Side-chain changes in an antibody Fv designed against the exodeoxyribonuclease 7 small subunit

The target, the exodeoxyribonuclease 7 small subunit from Chloroflexota, had the sequence: MAEKVKAVDQMHYEEALQELEEILETLEGEARGLDETMNLYERGRALVQHCQTLLEQADLKVRQLDRNDEIQDAEE

The starting antibody Fv had the sequences: VH: QVQLVQSGAEVKKPGSSVKVSCKASGGTFNVIDMSWVRQAPGQGLEWMGRIFIGYGIANYAQKFQGRVTITADESTSTAYMELSSLRSEDTAVYYCASNSLEDIPSFHIFSIWGQGTMVTVSS VL: DIQMTQSPSSLSASVGDRVTITCRASQGINNKLAWYQQKPGKAPKLLIYDASKLHTGVPSRFSGSGSGTDFTFTISSLQPEDIATYYCQQYKKRPVTFGGGTKVEIK

Predicted structure:
Amino acid sequence: MAEKVKAVDQMHYEEALQELEEILETLEGEARGLDETMNLYERGRALVQHCQTLLEQADLKVRQLDRNDEIQDAEE
Amino acid sequence: QVQLVQSGAEVKKPGSSVKVSCKASGGTFNVIDMSWVRQAPGQGLEWMGRIFIGYGIANYAQKFQGRVTITADESTSTAYMELSSLRSEDTAVYYCASNSLEDIPSFHIFSIWGQGTMVTVSS
Amino acid sequence: DIQMTQSPSSLSASVGDRVTITCRASQGINNKLAWYQQKPGKAPKLLIYDASKLHTGVPSRFSGSGSGTDFTFTISSLQPEDIATYYCQQYKKRPVTFGGGTKVEIK
């Protein structure tokens, strides 16, 4: 029954980013019910926060090289 | 219900930048997707880009890539559009636009529009 | 980008006339087409979405049809308050794009 959806805070950066891109594509696709749309949106929000956390943990490199504060949306 | 209120008209010189704000208020749910659409005098409508406000993720039309920056402050339900290196051709009314997902659960349909912000670029 | 070709660019008709506006997409967009009304000095107003669905509160004299690449917008009986410019918009693929508009006037 239950291959459960992977918990967001267990995901590697590239995994989370890939799922986020899939969620965004899904949200822009065919119309869905409001509940499904909001569930996908909230999972995407969790993925964004997770990616931002992982980038902050890597900030030693960023701080030393560039000091960009908003790296979480750069992968677009 | 939900209303989008934009900042006031601006007059700018060529080469400068403009930043227009759009605040969402009212209604029973948060605005989560905000687009910017402009209209030069006597001309049609042109989509510039959008942001998912809670994500901070923006997408831009190719024409504006490199000159436009769309940002948001989720805590105030406000989106911003900044257009740099202004030219006379950028003279237009700039609209923010969004959709009520309770009404139509889809993105990039614009059931809610701001009142528009006239930006005039002249010497 | 998907180009939206809207015709005519303007038309003039009498009160009570049936008005038809067409919109053609440069590639298939299924039913992901909306129609907007814009009066001078005002923001556009959504009339129709998904090609044929009337938005809440829009009078029933407005209708839309079509699928794929060819779409039609109809005002069954033109009223004085329908003087406006009408735009189609596709939302199948980014960037979303608008037709060039059709200015509707009363004779």

The site comprised two helical stretches of the target, one carrying L20, L24, L27 and E28 and the other L34, T37, M38, Y41, G44, R45 and V48, joined by a loop from G29 to G33. Residues are numbered sequentially along each chain; binder residues are marked VH or VL, and unmarked residues belong to the target. All structures and outcomes described here came from computation, and none was measured. Each round was compared with the best design so far, termed the reference, which was initially the starting Fv.

In round 1, our model estimated that VH L101S greatly diminished binding. The leucine, in CDR-H3, had only grazed L34, T37 and M38, yet the serine variant could not be placed reliably on the target. Such light contacts did not explain so large a loss; the leucine may also have supported the shape of its loop.

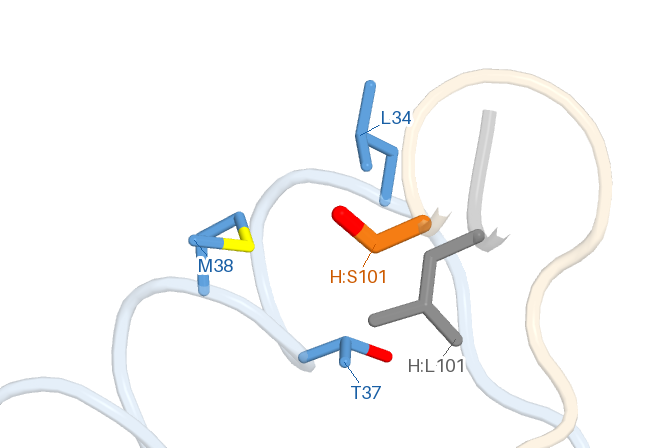
VH L101S beside target L34, T37 and M38, with the old side chain in gray, the new one in orange and target residues in blue. These views use one predicted model apiece and draw its polar contacts as dashes; the text counts only contacts that most of the models share.

Introduced in round 2, VH L101H was a predicted setback for binding. Histidine restored bulk near L34 and M38, but the binding mode was again uncertain. A polar ring was probably a poor substitute for an aliphatic side chain beside these nonpolar residues.

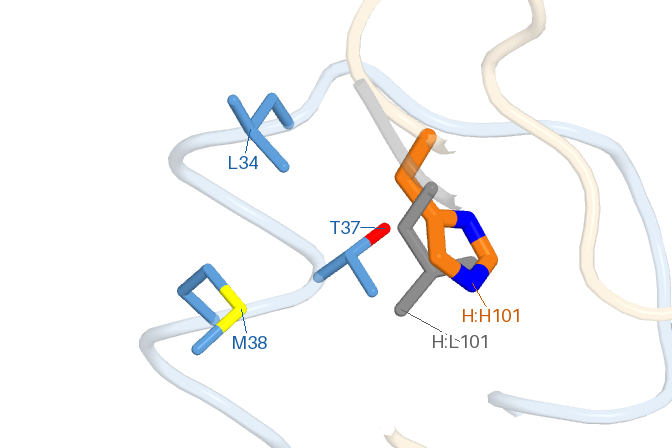
VH L101H with target L34, T37 and M38.

With VH F52V and VH L101T installed in round 3, the Fv was predicted to be an inferior binder. The CDR-H2 phenylalanine had rested against L24, and both replacements were smaller and β-branched. No dependable complex emerged, and the loss could not be apportioned between the two mutations.

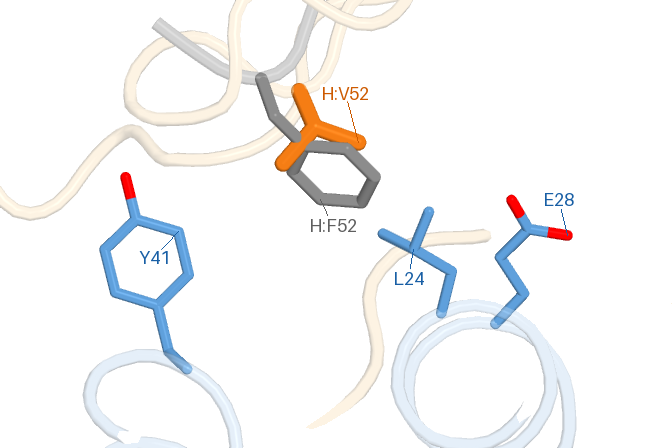
VH F52V with target L24, E28 and Y41.

For VH Y55H, in round 4, the model indicated severely impaired binding. This CDR-H2 tyrosine had lain between the helices against L20, L24, Y41, G44, R45 and V48, and had hydrogen-bonded to the Y41 backbone. The histidine variant had no well-defined placement, suggesting that this largely hydrophobic groove accommodated a polar ring poorly.

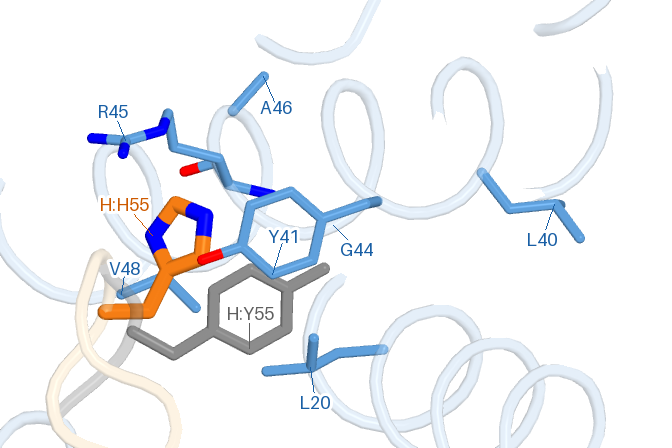
VH Y55H, laid onto the earlier design's pose, with target L20, L40, Y41, G44, R45, A46 and V48.

In round 5, the model estimated that VH G54Y together with VH L101V sharply reduced binding. The glycine backbone had formed a hydrogen bond to Y41, and the variant could not be docked with confidence. A tyrosine may have crowded this close approach or strained the CDR-H2 turn, but the loss of the VH 101 leucine could equally have been responsible.

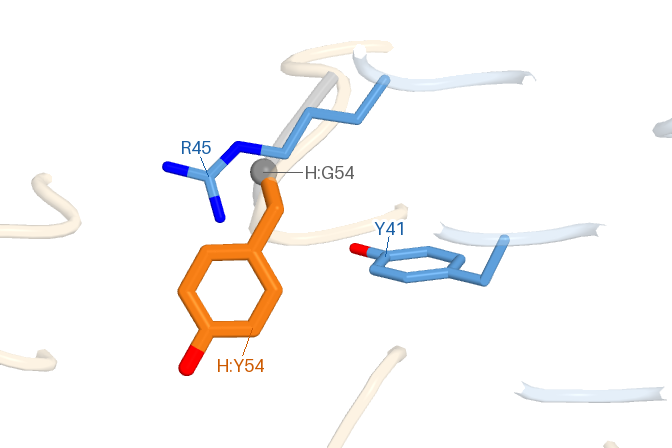
VH G54Y with target Y41 and R45.

VH Y55F, introduced in round 6, was an essentially neutral change for predicted binding and was not retained. Phenylalanine gave up the hydrogen bond to the Y41 backbone, but kept the groove contacts and also reached L27, while VH H108 lost its packing on E28. The hydroxyl therefore appeared dispensable.

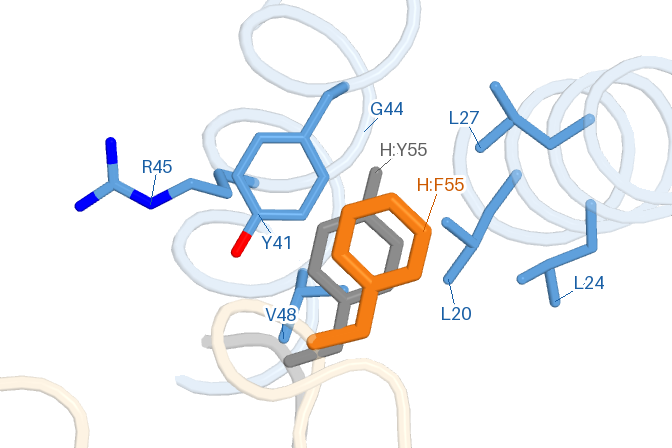
VH Y55F with target L20, L24, L27, Y41, G44, R45 and V48.

With VH I32V installed in round 7, the Fv was expected to be a roughly equivalent binder, and the reference stood. The CDR-H1 isoleucine had contacted M38 and Y41, whereas the shorter valine reached only Y41. VH L101 now settled against T37 and M38, which may have compensated.

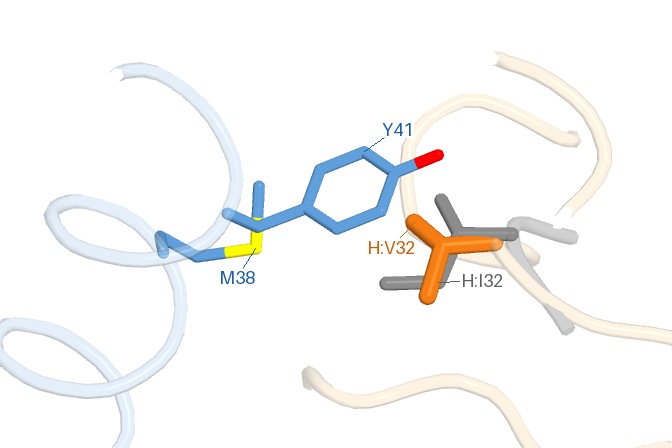
VH I32V with target M38 and Y41.

The prediction for VH F107Q, in round 8, was largely unaltered binding, and the mutation was set aside. The CDR-H3 phenylalanine had leaned on L27, which glutamine merely brushed. VH F52 took up contact with L27 and VH L101 with T37, although VH H108 withdrew from E28. Neighboring side chains seemed able to cover for the missing ring.

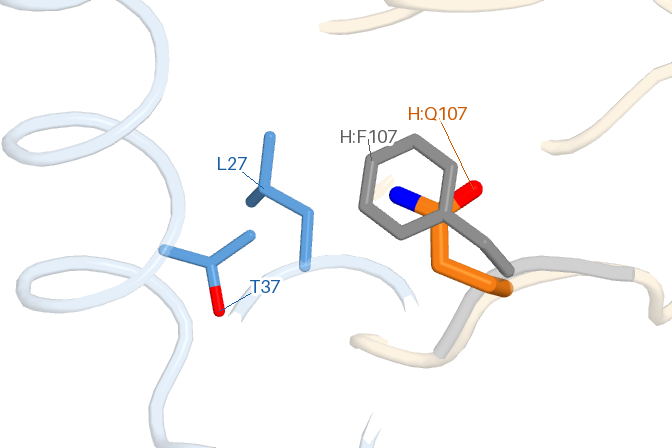
VH F107Q with target L27 and T37.

In round 9, our model estimated that VH R50P diminished binding. The CDR-H2 arginine had packed against E28 and formed a salt bridge with it, and the proline variant adopted no convincing pose. Proline removed the charge and might also have distorted the strand, so the cost could not be assigned to the salt bridge alone.

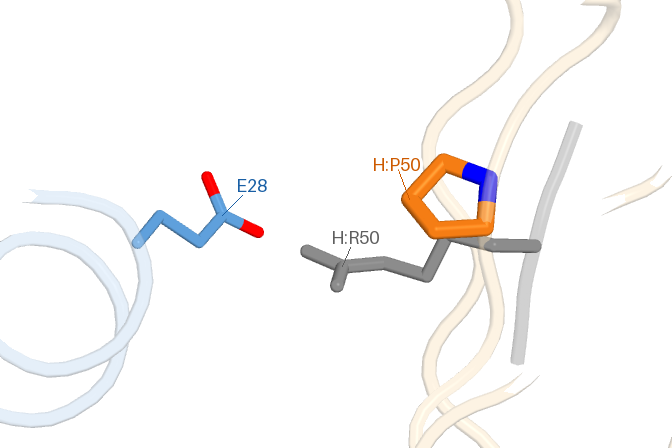
VH R50P with target E28.

Introduced together in round 10, VH F52H and VH Y55F were a major setback for predicted binding. Both original rings had contacted L24, and the variant's position on the target was unresolved. Since VH Y55F alone had been neutral, the histidine was the likelier cause, perhaps because it was too polar to cover L24.

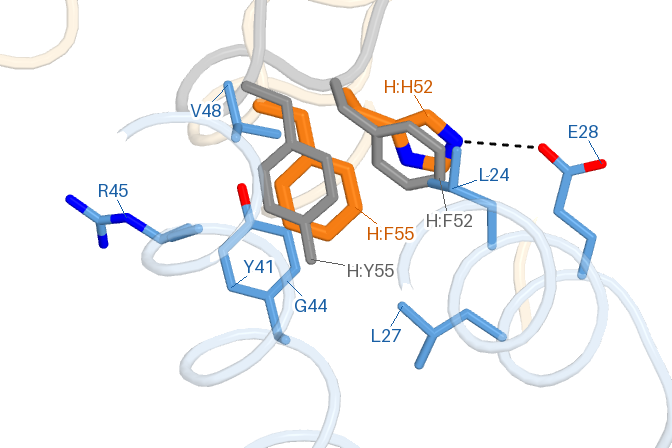
VH Y55F and VH F52H with target L24, L27, E28, Y41, G44, R45 and V48.

With VH F52Y installed in round 11, the Fv was modelled as a comparable binder and did not replace the reference. Tyrosine preserved the contact with L24 and added a hydrogen bond to E28. That bond brought no evident benefit, possibly because it only replaced interactions with water.

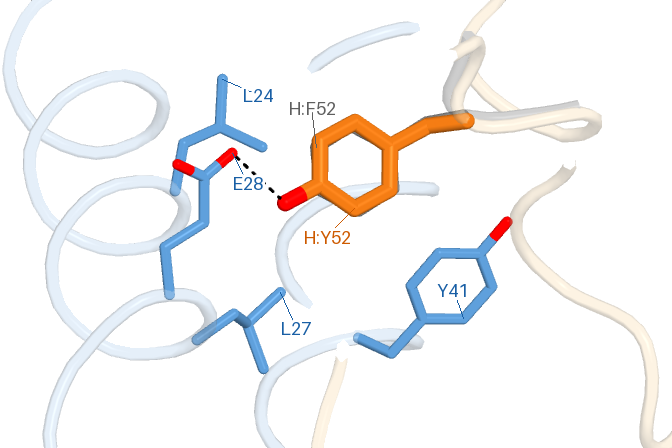
VH F52Y with target L24, L27, E28 and Y41.

For VH F52S combined with VL R94Y, in round 12, the model returned strongly impaired binding. The pair removed both the ring on L24 and the CDR-L3 salt bridge to E28, and no reliable arrangement of the complex was found. Either loss might have mattered, as neither mutation was tested alone.

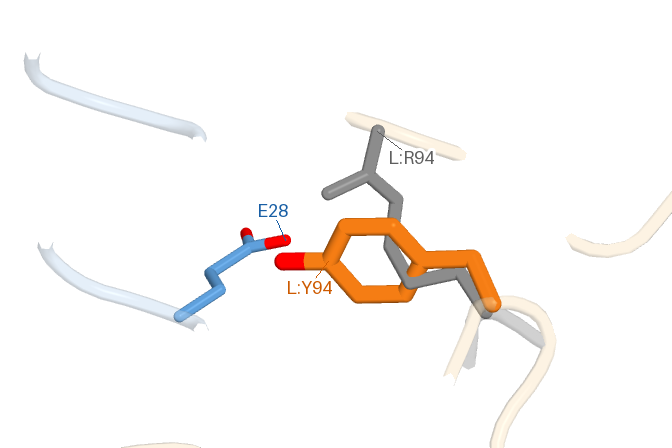
VL R94Y, laid onto the earlier design's pose, with target E28.

In round 13, the model estimated that VH Y55L boosted binding, and this variant became the reference. Leucine kept the tyrosine's contacts with Y41, G44, R45 and V48, but not those with L20 and L24 or the hydrogen bond. VH F52 gained L27 and Y41, while VH H108 lost E28. A compact hydrophobic residue may have filled the groove adequately while letting the neighboring ring seat more fully.

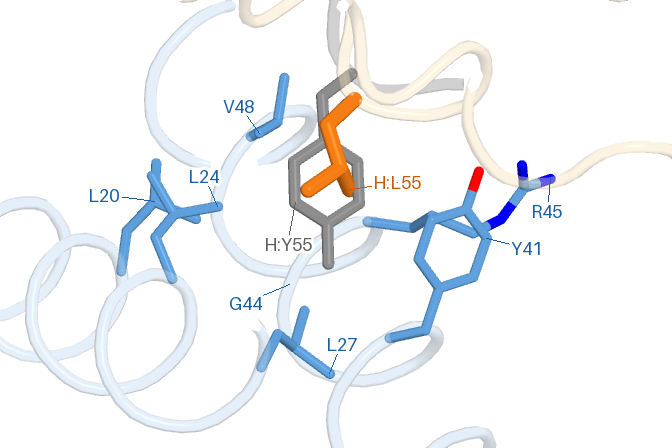
VH Y55L with target L20, L24, L27, Y41, G44, R45 and V48.

Introduced into this new reference in round 14, VH I32L was a setback for predicted binding. Unlike isoleucine, leucine missed M38 and scarcely reached Y41. New contacts of VH V31 with M38 and VH F52 with E28, and a hydrogen bond from the VH I53 backbone to Y41, evidently did not compensate. Given the earlier tolerance of valine, a β-branched shape seemed best suited to meeting Y41.

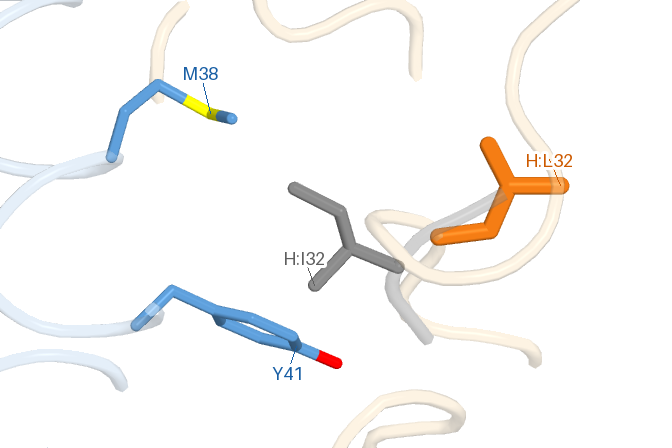
VH I32L with target M38 and Y41.

With VH F52W and VH I104E installed in round 15, the Fv was predicted to be a superior binder, and both mutations were carried forward. Tryptophan retained L24 and L27 and exchanged Y41 for E28. In CDR-H3, the glutamate touched A31, where isoleucine had made no lasting contact. VH H108 regained E28 and hydrogen-bonded to its backbone, and VH L101 replaced VH E102 against L34. The broad indole plausibly suited the two target leucines, and glutamate a more exposed position, but their contributions were not separated.

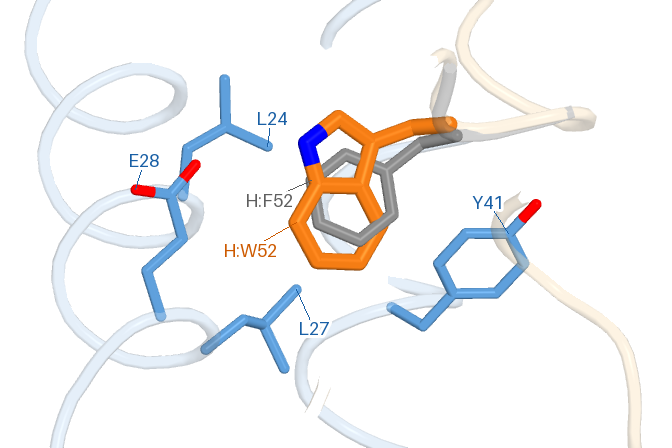
VH F52W with target L24, L27, E28 and Y41.

The model's result for VH P105D, in round 16, was impaired binding. The CDR-H3 proline had sat against R32 and G33, whereas aspartate hardly met either and formed no salt bridge with the arginine. VH W52 gained Y41 and a hydrogen bond to E28, and VL K92 paired with E30, but VH W52 left L24 and VH F107 left L27. The lost hydrophobic packing probably outweighed these gains, and another charge may have unsettled an already acidic CDR-H3.

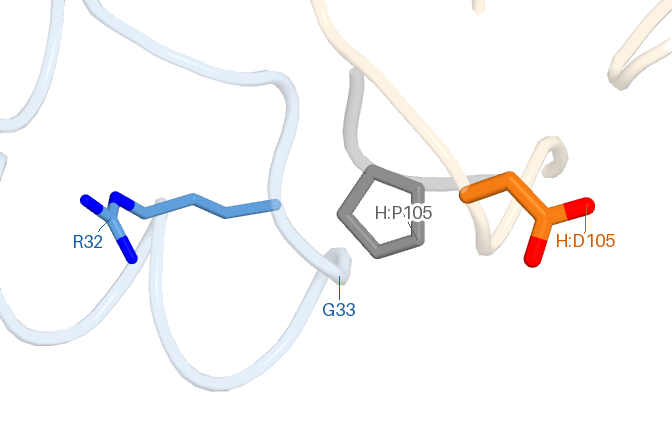
VH P105D with target R32 and G33, the old binder laid onto the new pose.

In round 17, our model estimated that VH L55Q greatly weakened binding. Leucine had fitted against Y41, G44, R45 and V48, and with glutamine the model found no trustworthy pose. Because the two residues are similar in size, the result pointed to polarity as the problem, as it had with histidine.

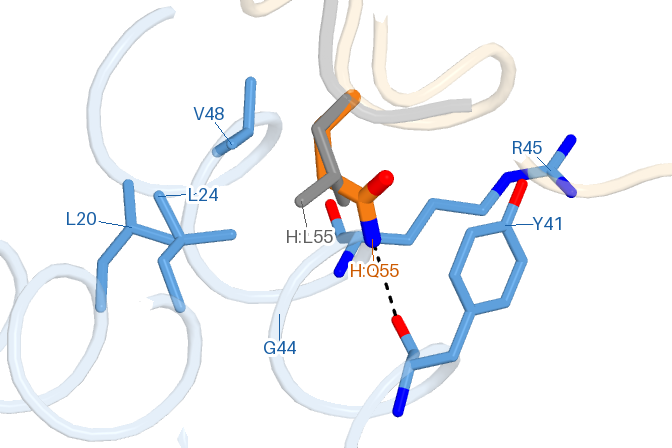
VH L55Q with target L20, L24, Y41, G44, R45 and V48.

Introduced in round 18, VH P105L was a predicted improvement for binding and was adopted. Leucine relinquished the proline's contacts with R32 and G33 and only skimmed A31, while the Fv shifted on the target. VH F29 gained packing on L34, VH R50 on E28 and VH E104 on G33, whereas VH I32 lost M38 and VH W52 lost E28. The leucine's own contacts did not explain the gain. Releasing the proline constraint may have allowed a better fit, although aspartate had shown that removing proline was not sufficient.

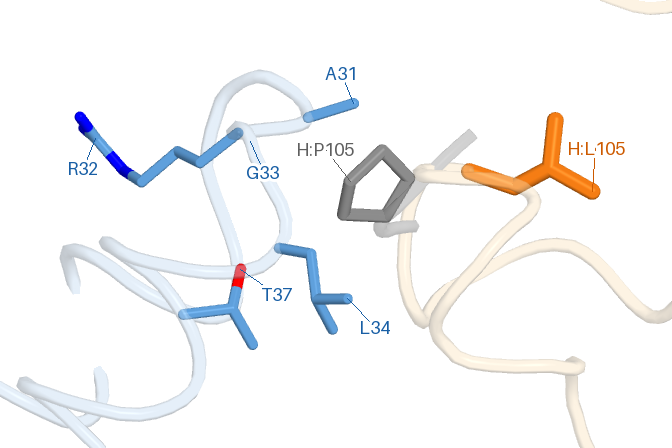
VH P105L with target A31, R32, G33, L34 and T37.

The best design overall thus carried VH F52W, VH Y55L, VH I104E and VH P105L. It was predicted to bind far better than the starting Fv, although its modelled interface was only moderately certain. Its sequences were: VH: QVQLVQSGAEVKKPGSSVKVSCKASGGTFNVIDMSWVRQAPGQGLEWMGRIWIGLGIANYAQKFQGRVTITADESTSTAYMELSSLRSEDTAVYYCASNSLEDELSFHIFSIWGQGTMVTVSS VL: DIQMTQSPSSLSASVGDRVTITCRASQGINNKLAWYQQKPGKAPKLLIYDASKLHTGVPSRFSGSGSGTDFTFTISSLQPEDIATYYCQQYKKRPVTFGGGTKVEIK

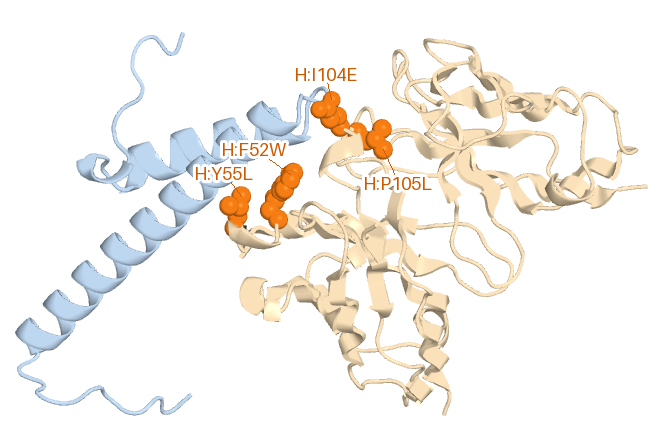
The whole final complex, with the target in pale blue, the binder in pale orange and side chains that differ from the start as orange spheres.

Taken together, the predictions favored a hydrophobic core built on CDR-H2. The groove at Y41, G44, R45 and V48 called for a nonpolar residue at VH 55, preferably leucine. L24 and L27 were best served by a large aromatic at VH 52, and Y41 by isoleucine or valine at VH 32. The favored design also kept glycine at VH 54, with its backbone bond to Y41, and leucine at VH 101 against L34.

Around this core, it paired E28 with VH R50 and VL R94, E30 with VL K32, and R45 with VH E74, although only the arginine positions were mutated, and never conservatively. Beside the target loop, it placed glutamate at VH 104, hydrogen-bonded to the L34 backbone, and leucine at VH 105. The predictions argued against histidine or glutamine at VH 55, serine or histidine at VH 101, leucine at VH 32, proline at VH 50 and aspartate at VH 105. Small residues or histidine at VH 52 also fared poorly, though only in combinations. Added hydrogen bonds alone were not a dependable route to stronger predicted binding.